The target is a cation transporter from Anaerovibrio, possibly just one domain of it.

Target sequence: MKKNIKLDGLDCAVCAGKMEDGISKLEGVKSCKISYMSQRMIIDVEDGSYDTVMKSAKKIIHDLEPDVIING

Starting antibody Fv (chains numbered sequentially; H: marks heavy, L: light, and unprefixed residues are the target's): VH: QVQLVESGGGVVQPGRSLRLSCAASGFTFSRYFMHWVRQAPGKGLEWVAVILSSRGSTSYIESVKGRFTISRDNSKNTLYLQMNSLRVEDTAVYYCALNDGKSAGSLENWGQGTLVTVSS VL: DVVMTQSPLSLAVTLGQPASISCRSTQSLQLEEGESALNWFQQRPGQSPRRLIYKGSKLASGVPDRFSGSESGTDFTLKISRVEAEDVGLYYCMQTFEDTPTFGQGTKVEIK

Folding the sequences together gives this model.
Amino acid sequence: MKKNIKLDGLDCAVCAGKMEDGISKLEGVKSCKISYMSQRMIIDVEDGSYDTVMKSAKKIIHDLEPDVIING
Amino acid sequence: QVQLVESGGGVVQPGRSLRLSCAASGFTFSRYFMHWVRQAPGKGLEWVAVILSSRGSTSYIESVKGRFTISRDNSKNTLYLQMNSLRVEDTAVYYCALNDGKSAGSLENWGQGTLVTVSS
Amino acid sequence: DVVMTQSPLSLAVTLGQPASISCRSTQSLQLEEGESALNWFQQRPGQSPRRLIYKGSKLASGVPDRFSGSESGTDFTLKISRVEAEDVGLYYCMQTFEDTPTFGQGTKVEIK
Repeated sequence: MKKNIKLDGLDCAVCAGKMEDGISKLEGVKSCKISYMSQRMIIDVEDGSYDTVMKSAKKIIHDLEPDVIING
Repeated sequence: QVQLVESGGGVVQPGRSLRLSCAASGFTFSRYFMHWVRQAPGKGLEWVAVILSSRGSTSYIESVKGRFTISRDNSKNTLYLQMNSLRVEDTAVYYCALNDGKSAGSLENWGQGTLVTVSS
Repeated sequence: DVVMTQSPLSLAVTLGQPASISCRSTQSLQLEEGESALNWFQQRPGQSPRRLIYKGSKLASGVPDRFSGSESGTDFTLKISRVEAEDVGLYYCMQTFEDTPTFGQGTKVEIK
């Protein structure tokens, strides 16, 4: 299951790379790409894992960039 | 009215340095991503670098990493490009450009450009 | 990197006739339904580029409505409904979906 999620206020290229790396390692994540230029996360998760993955992904994002608004 | 005016271009030998400036007015400078885009004579456009708005995070094309440094001084509404170890292939007109952080990287306004010529 | 391929690279058009320029990306640029991280720029002879279209189809402020943008999948089109003498110049598409923005090769528009 692949999702295109808007990351409003993503304003750090290094942080975006760290988010991508951390989220890609989560159980149930097939792939994750984050772009500060388009302010998007493209995440592919195993069926049935979305809610658990997103809880962890949101924590990773907010630990690095607390002011980012996640629309997804 | 948004204005971007580049300066600092000139003729230099390979291996030398130049610092480009882009003076900005007519908008809240600190809120915008600022970019450099270049165009070699008779060639197409090439994106070079960006500096983001709130933390000053930067990114570059691979061919200039380690040689070019983009920076900004929000108190002076000025964008800079420090170009070290210049090569002949860096010869181009250099434009500064901007995007609103919400516009997904769309370059809304451009300066008039400054010519950098690197030749022996 | 995302490769943007423009076609044609050169276009000669009669005044008052339509013109169409294509741009293809090697991957999806989709932001939302009907919106993509795809921009069109015009560069008149001796001038800096100016933005014509953003988000695939949105007309930039101050740009005449004879310019329009459309898309289908990874194919993008800039149209000029009636070419005027001031439309001579270079046209570029640019993707900003990935962190390294890339331009197409450019299309030279001339009046024949």

All structures and changes in binding here were computed, not measured.

## Mutant 1

H:S54K + L:T96S was predicted to be beneficial. In CDR-H2, H:Lys54 gave up serine's side-chain hydrogen bond to Asp11 but kept the backbone one and reached Asp67 for a salt bridge. L:96 stayed peripheral, so the new charge pair was the likelier cause. Both substitutions were carried forward.

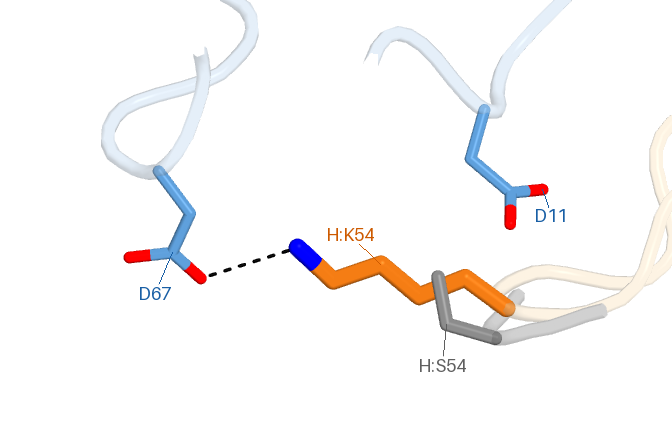
H:S54K beside Asp11 and Asp67, with the old side chain gray, the new one orange and target residues blue. Dashes in these pictures mark polar contacts in a single prediction; a bond that most other predictions lack is treated as absent in the text.

## Mutant 2

Against the best design so far, H:F33Y + H:S57G + L:D99G computed as strongly negative for binding. H:Tyr33 added hydrogen bonds to Leu10 and Asp11, but the glycines removed the side chains bonding to Ala13 and Val14 (H:Ser57) and to Ser35 through Met37 (L:Asp99). Those losses probably dominated.

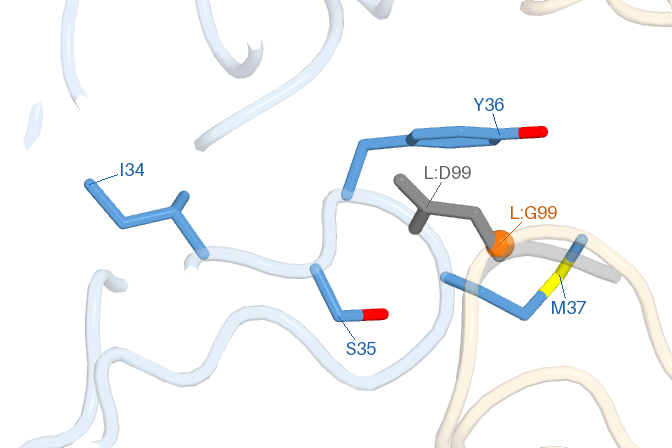
L:D99G beside Ile34, Ser35, Tyr36 and Met37.

## Mutant 3

With H:A104S + L:D99N, predicted affinity increased. In CDR-L3, L:Asn99 retained aspartate's side-chain bonds to Ser35, Tyr36 and Met37 and added one to the Ile34 backbone. An amide can donate hydrogen bonds as well as accept them, which may explain the gain, since H:104 still only grazed the target. Both were kept.

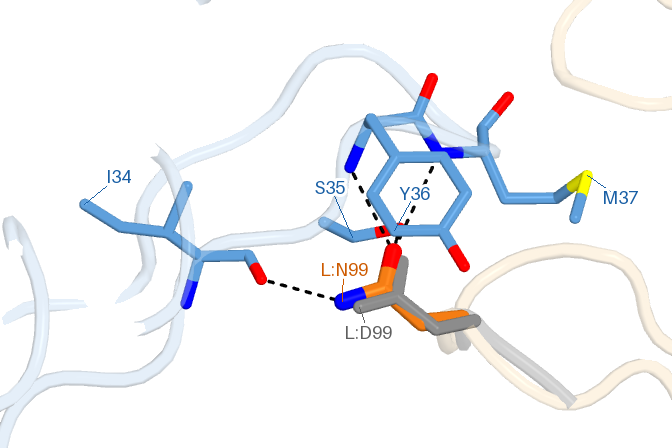
L:D99N beside Ile34, Ser35, Tyr36 and Met37.

## Mutant 4

Swapped into the best design so far, H:F33N + L:P101I impaired modelled binding. L:Ile101 lay against Met37 as proline had. The smaller H:Asn33 in CDR-H1 lost most of the ring's contact with Asp11, and H:Ser53 lost both its bonds there, suggesting that the ring helped seat this loop.

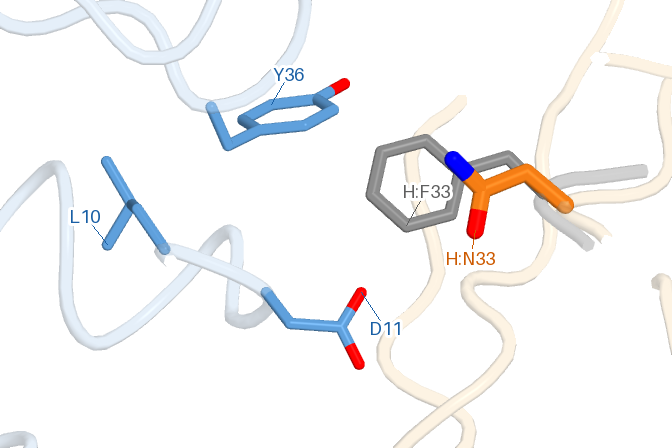
H:F33N near Leu10, Asp11 and Tyr36.

## Mutant 5

L:F97Y + L:N99K was predicted to be highly detrimental. L:Tyr97 still met Ile42 but no longer rested against Ser38 or Arg40. L:Lys99 contacted only Tyr36, probably because a long, flexible side chain could not reproduce asparagine's compact hydrogen-bond network.

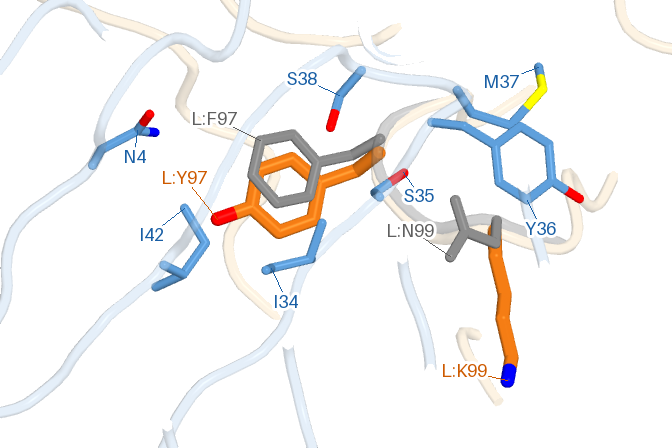
L:F97Y + L:N99K near Ile34 through Ser38 and Ile42.

## Mutant 6

H:L52K + L:F97H computed as far worse than the best design so far. H:Leu52 had nestled among Asp11, Cys12, Ala13 and Tyr36, and L:Phe97 against Ser38, Arg40 and Ile42. The mutant could not be placed reliably, so a penalty for making these hydrophobic residues polar is only an inference.

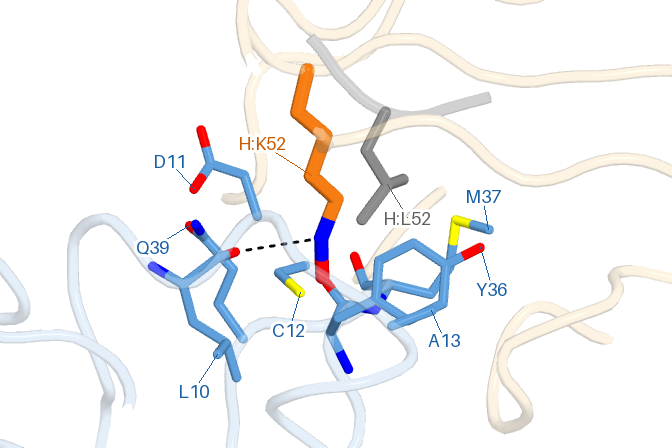
H:L52K near Asp11, Cys12, Ala13 and Tyr36.

## Mutant 7

Expected affinity decreased as a result of H:S59L + L:L31Y + L:E32G. H:Leu59 traded a hydrogen bond to Tyr36 for contact with Ala13. CDR-L1 let go of Arg40: L:Tyr31 moved to Ser38 and Ile42, and L:Gly32 could not replace glutamate's salt bridge. The added packing apparently did not repay these losses.

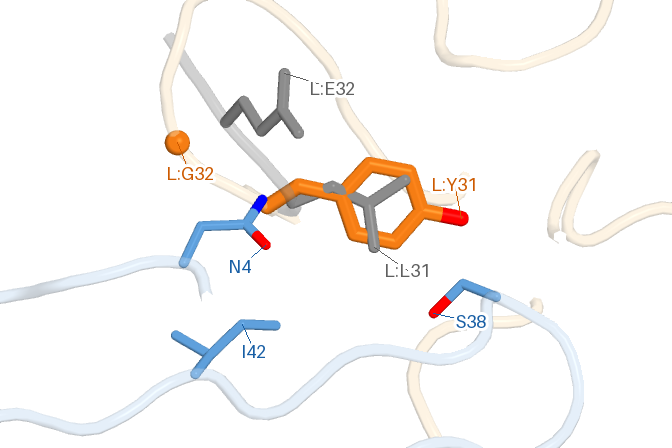
L:L31Y + L:E32G near Asn4, Ser38 and Ile42, with the old binder laid onto the new pose.

## Mutant 8

Introducing H:R55W + H:S104E left predicted binding about the same. H:Trp55 lost arginine's salt bridge to Glu65 and only brushed the surface, while H:Glu104 stayed at the CDR-H3 fringe. That bridge therefore looked dispensable. Neither substitution was kept.

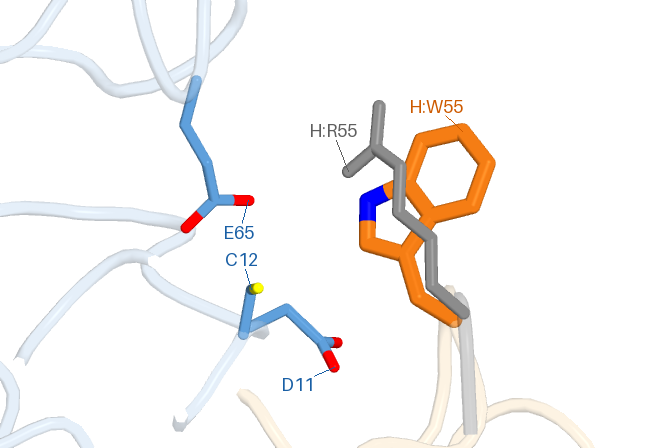
H:R55W near Asp11, Cys12 and Glu65.

## Mutant 9

The prediction for H:R55I + H:G105N + L:L31Y was a large loss. H:Ile55 exchanged the Glu65 bridge for contact with Cys12, H:Asn105 lost glycine's backbone bond to Met37, and L:Tyr31 bonded to Asn4 instead of Arg40. Given mutant 8, the latter two substitutions were the likelier causes.

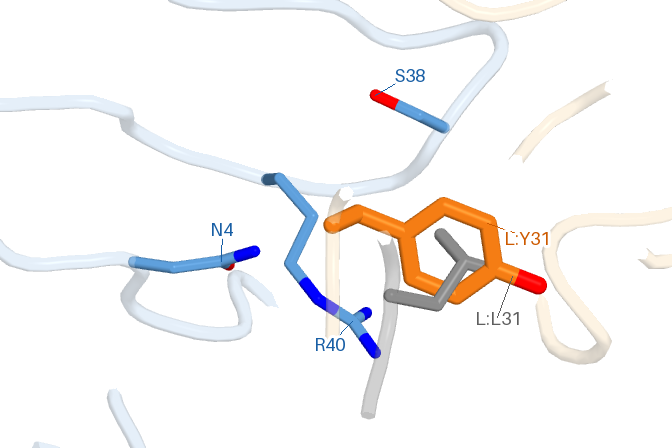
L:L31Y near Asn4, Ser38 and Arg40.

## Mutant 10

Computed against the best design so far, H:L52R + L:L31F was strongly negative for binding. Its placement was too uncertain to read contacts from. As in mutant 6, a long cation replaced the well-packed H:Leu52, though enlarging L:Leu31 beside Arg40 could also have contributed.

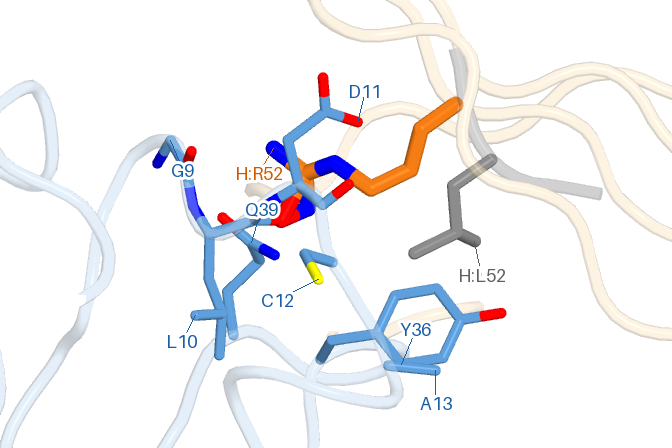
H:L52R near Asp11, Cys12, Ala13 and Tyr36.

## Mutant 11

H:T58D + H:G101K + H:S104K raised predicted affinity. All three positions had been marginal, and H:Asp58 remained so. H:Lys101 now formed a salt bridge with Asp11 and lay along Gly9 and Gln39, while H:Lys104 reached Ser38 and Gln39. This longer CDR-H3 reach plausibly outweighed losing the Glu65 bridge and H:Gly105's bond to Met37. All three were carried forward.

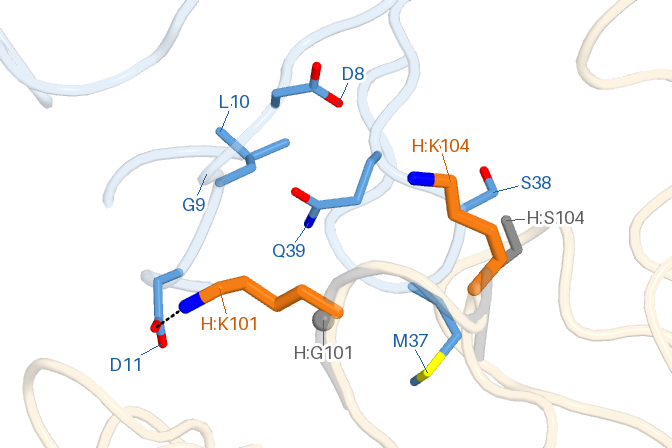
H:S104K + H:G101K beside Gly9, Asp11, Ser38 and Gln39.

## Mutant 12

Added to that design, H:V50A + H:S53H sharply impaired modelled binding. H:50 had little contact before or after. H:His53 still hydrogen-bonded to Asp11, but the backbone bonds from H:53 and H:54 both vanished, suggesting that the ring crowded the loop.

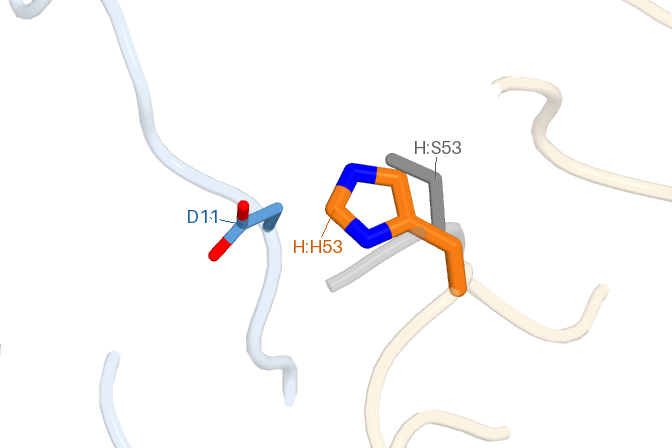
H:S53H beside Asp11.

## Mutant 13

H:F33Y + L:F97L was judged detrimental in the prediction. H:Tyr33 gained hydrogen bonds to Leu10, Tyr36 and Gln39 but left Asp11, and L:Leu97 stopped leaning on Ser38. As in mutant 2, the tyrosine's extra bonds came without a net gain, although it was never tested alone.

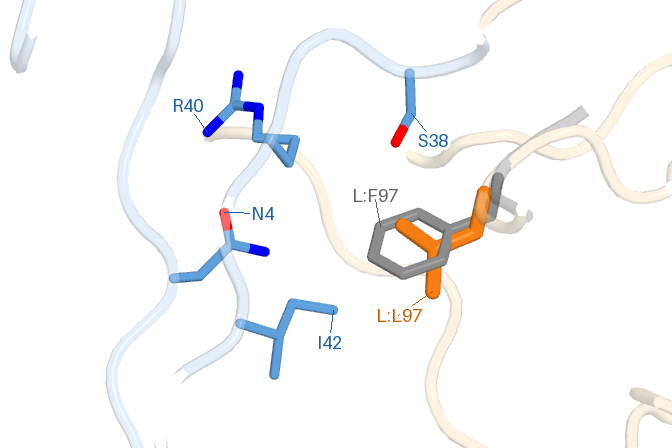
L:F97L near Ser38, Arg40 and Ile42.

## Mutant 14

The computed outcome of H:S53W + L:E98I was negative for binding. L:98 remained at the edge. H:Trp53 rested against Asp11 without either of serine's hydrogen bonds, and H:Lys54 lost its backbone bond too. Bulk seemed a poor replacement for polar contacts with this aspartate.

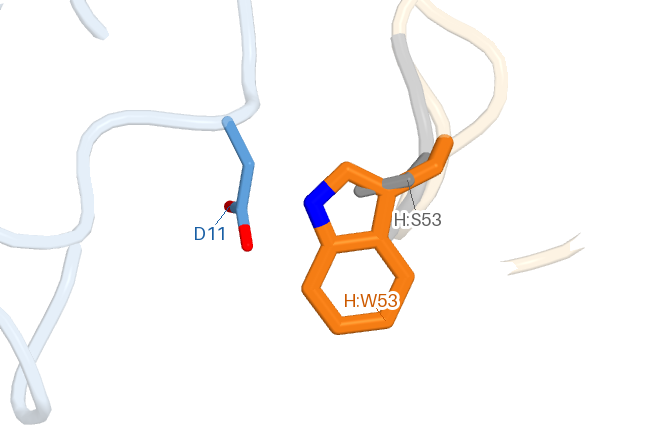
H:S53W beside Asp11.

## Mutant 15

With H:S53Y + H:G105Q, expected affinity fell steeply. H:Tyr53 hydrogen-bonded to Asp11 but lost the backbone bond, while H:Leu52 slipped off Ala13 and H:Ser57 off Cys12, again consistent with crowding. H:Gln105, like glycine, hardly reached Met37, so contacts did not reveal its share.

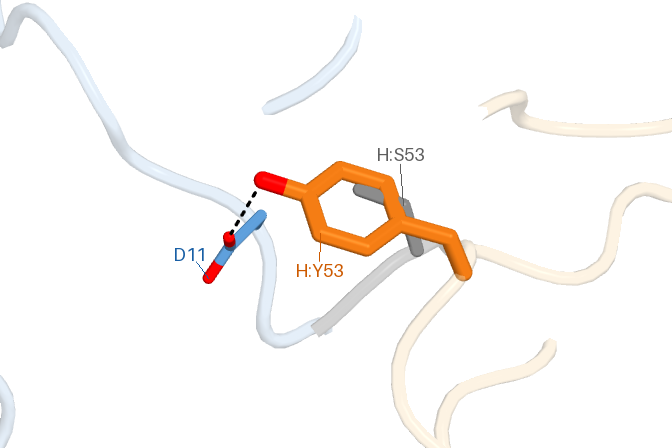
H:S53Y beside Asp11.

## Mutant 16

Swapping in H:G105E + L:F97Y weakened predicted binding. L:Tyr97 kept its backbone bonds but again lost packing against Ser38. H:Glu105 lost even glycine's faint contact with Met37, and both CDR-H3 lysines shed contacts, perhaps because that loop needed glycine's flexibility.

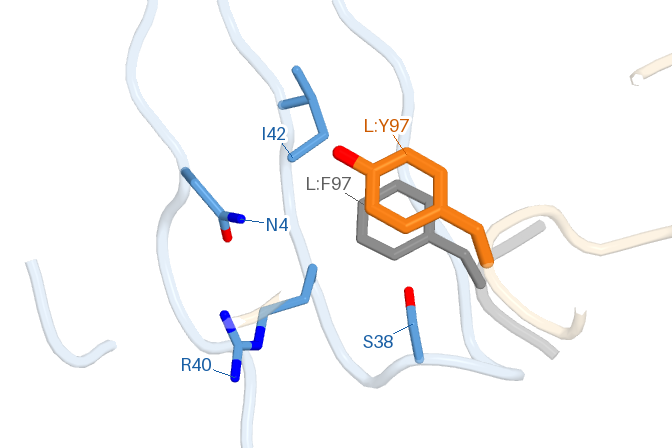
L:F97Y near Ser38, Arg40 and Ile42.

## Mutant 17

H:L52I + H:S57P was predicted to be severely detrimental. H:Ile52 touched the same four residues as leucine, but H:Pro57 lost serine's hold on Cys12 and Ala13, and the hydrogen bonds from H:53 and H:54 to Asp11 disappeared. Proline may have distorted CDR-H2, though isoleucine's branching could have contributed.

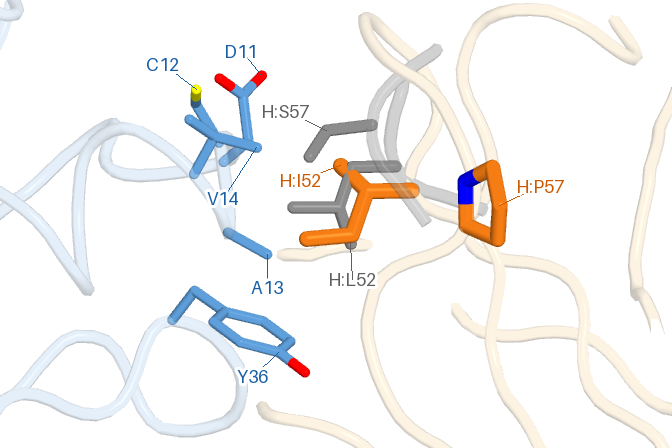
H:L52I + H:S57P near Asp11, Cys12, Ala13 and Tyr36.

## What the predictions favor

The best design overall was mutant 11, with a confidently modelled interface and far better predicted binding than the start. It carried H:S54K + H:T58D + H:G101K + H:A104K + L:T96S + L:D99N.

Final sequence: VH: QVQLVESGGGVVQPGRSLRLSCAASGFTFSRYFMHWVRQAPGKGLEWVAVILSKRGSDSYIESVKGRFTISRDNSKNTLYLQMNSLRVEDTAVYYCALNDKKSKGSLENWGQGTLVTVSS VL: DVVMTQSPLSLAVTLGQPASISCRSTQSLQLEEGESALNWFQQRPGQSPRRLIYKGSKLASGVPDRFSGSESGTDFTLKISRVEAEDVGLYYCMQSFENTPTFGQGTKVEIK

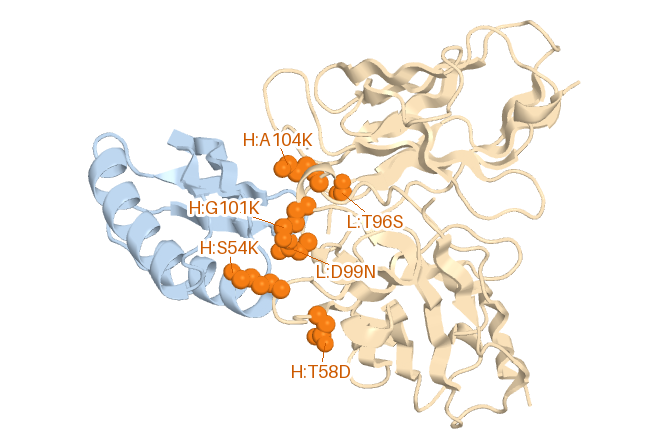
The final complex, with the target pale blue, the binder pale orange and side chains that differ from the start as orange spheres.

Substitutions always came in groups, so the preferences at individual positions are inferred. Around Asp11 through Ala13, the predictions favored small hydrogen-bonding serines at H:53 and H:57, hydrophobic packing from H:Leu52 and H:Phe33, and lysines at H:54 and H:101 to pair with Asp67 and Asp11.

Along Ile34 through Ile42, they favored an amide at L:99 for bonding to the target backbone, a hydroxyl at H:59 for Tyr36, phenylalanine at L:97, and the reach of H:Lys104. Arg40 was best served by L:Leu31 and the acidic L:Glu32, whereas the bridge to Glu65 appeared optional.

The substitutions to avoid were those that recurred in mutants with weaker predicted binding: rings at H:53 or L:31, cations at H:52, and any of the tested replacements for H:Phe33, H:Ser57, H:Gly105 or L:Phe97.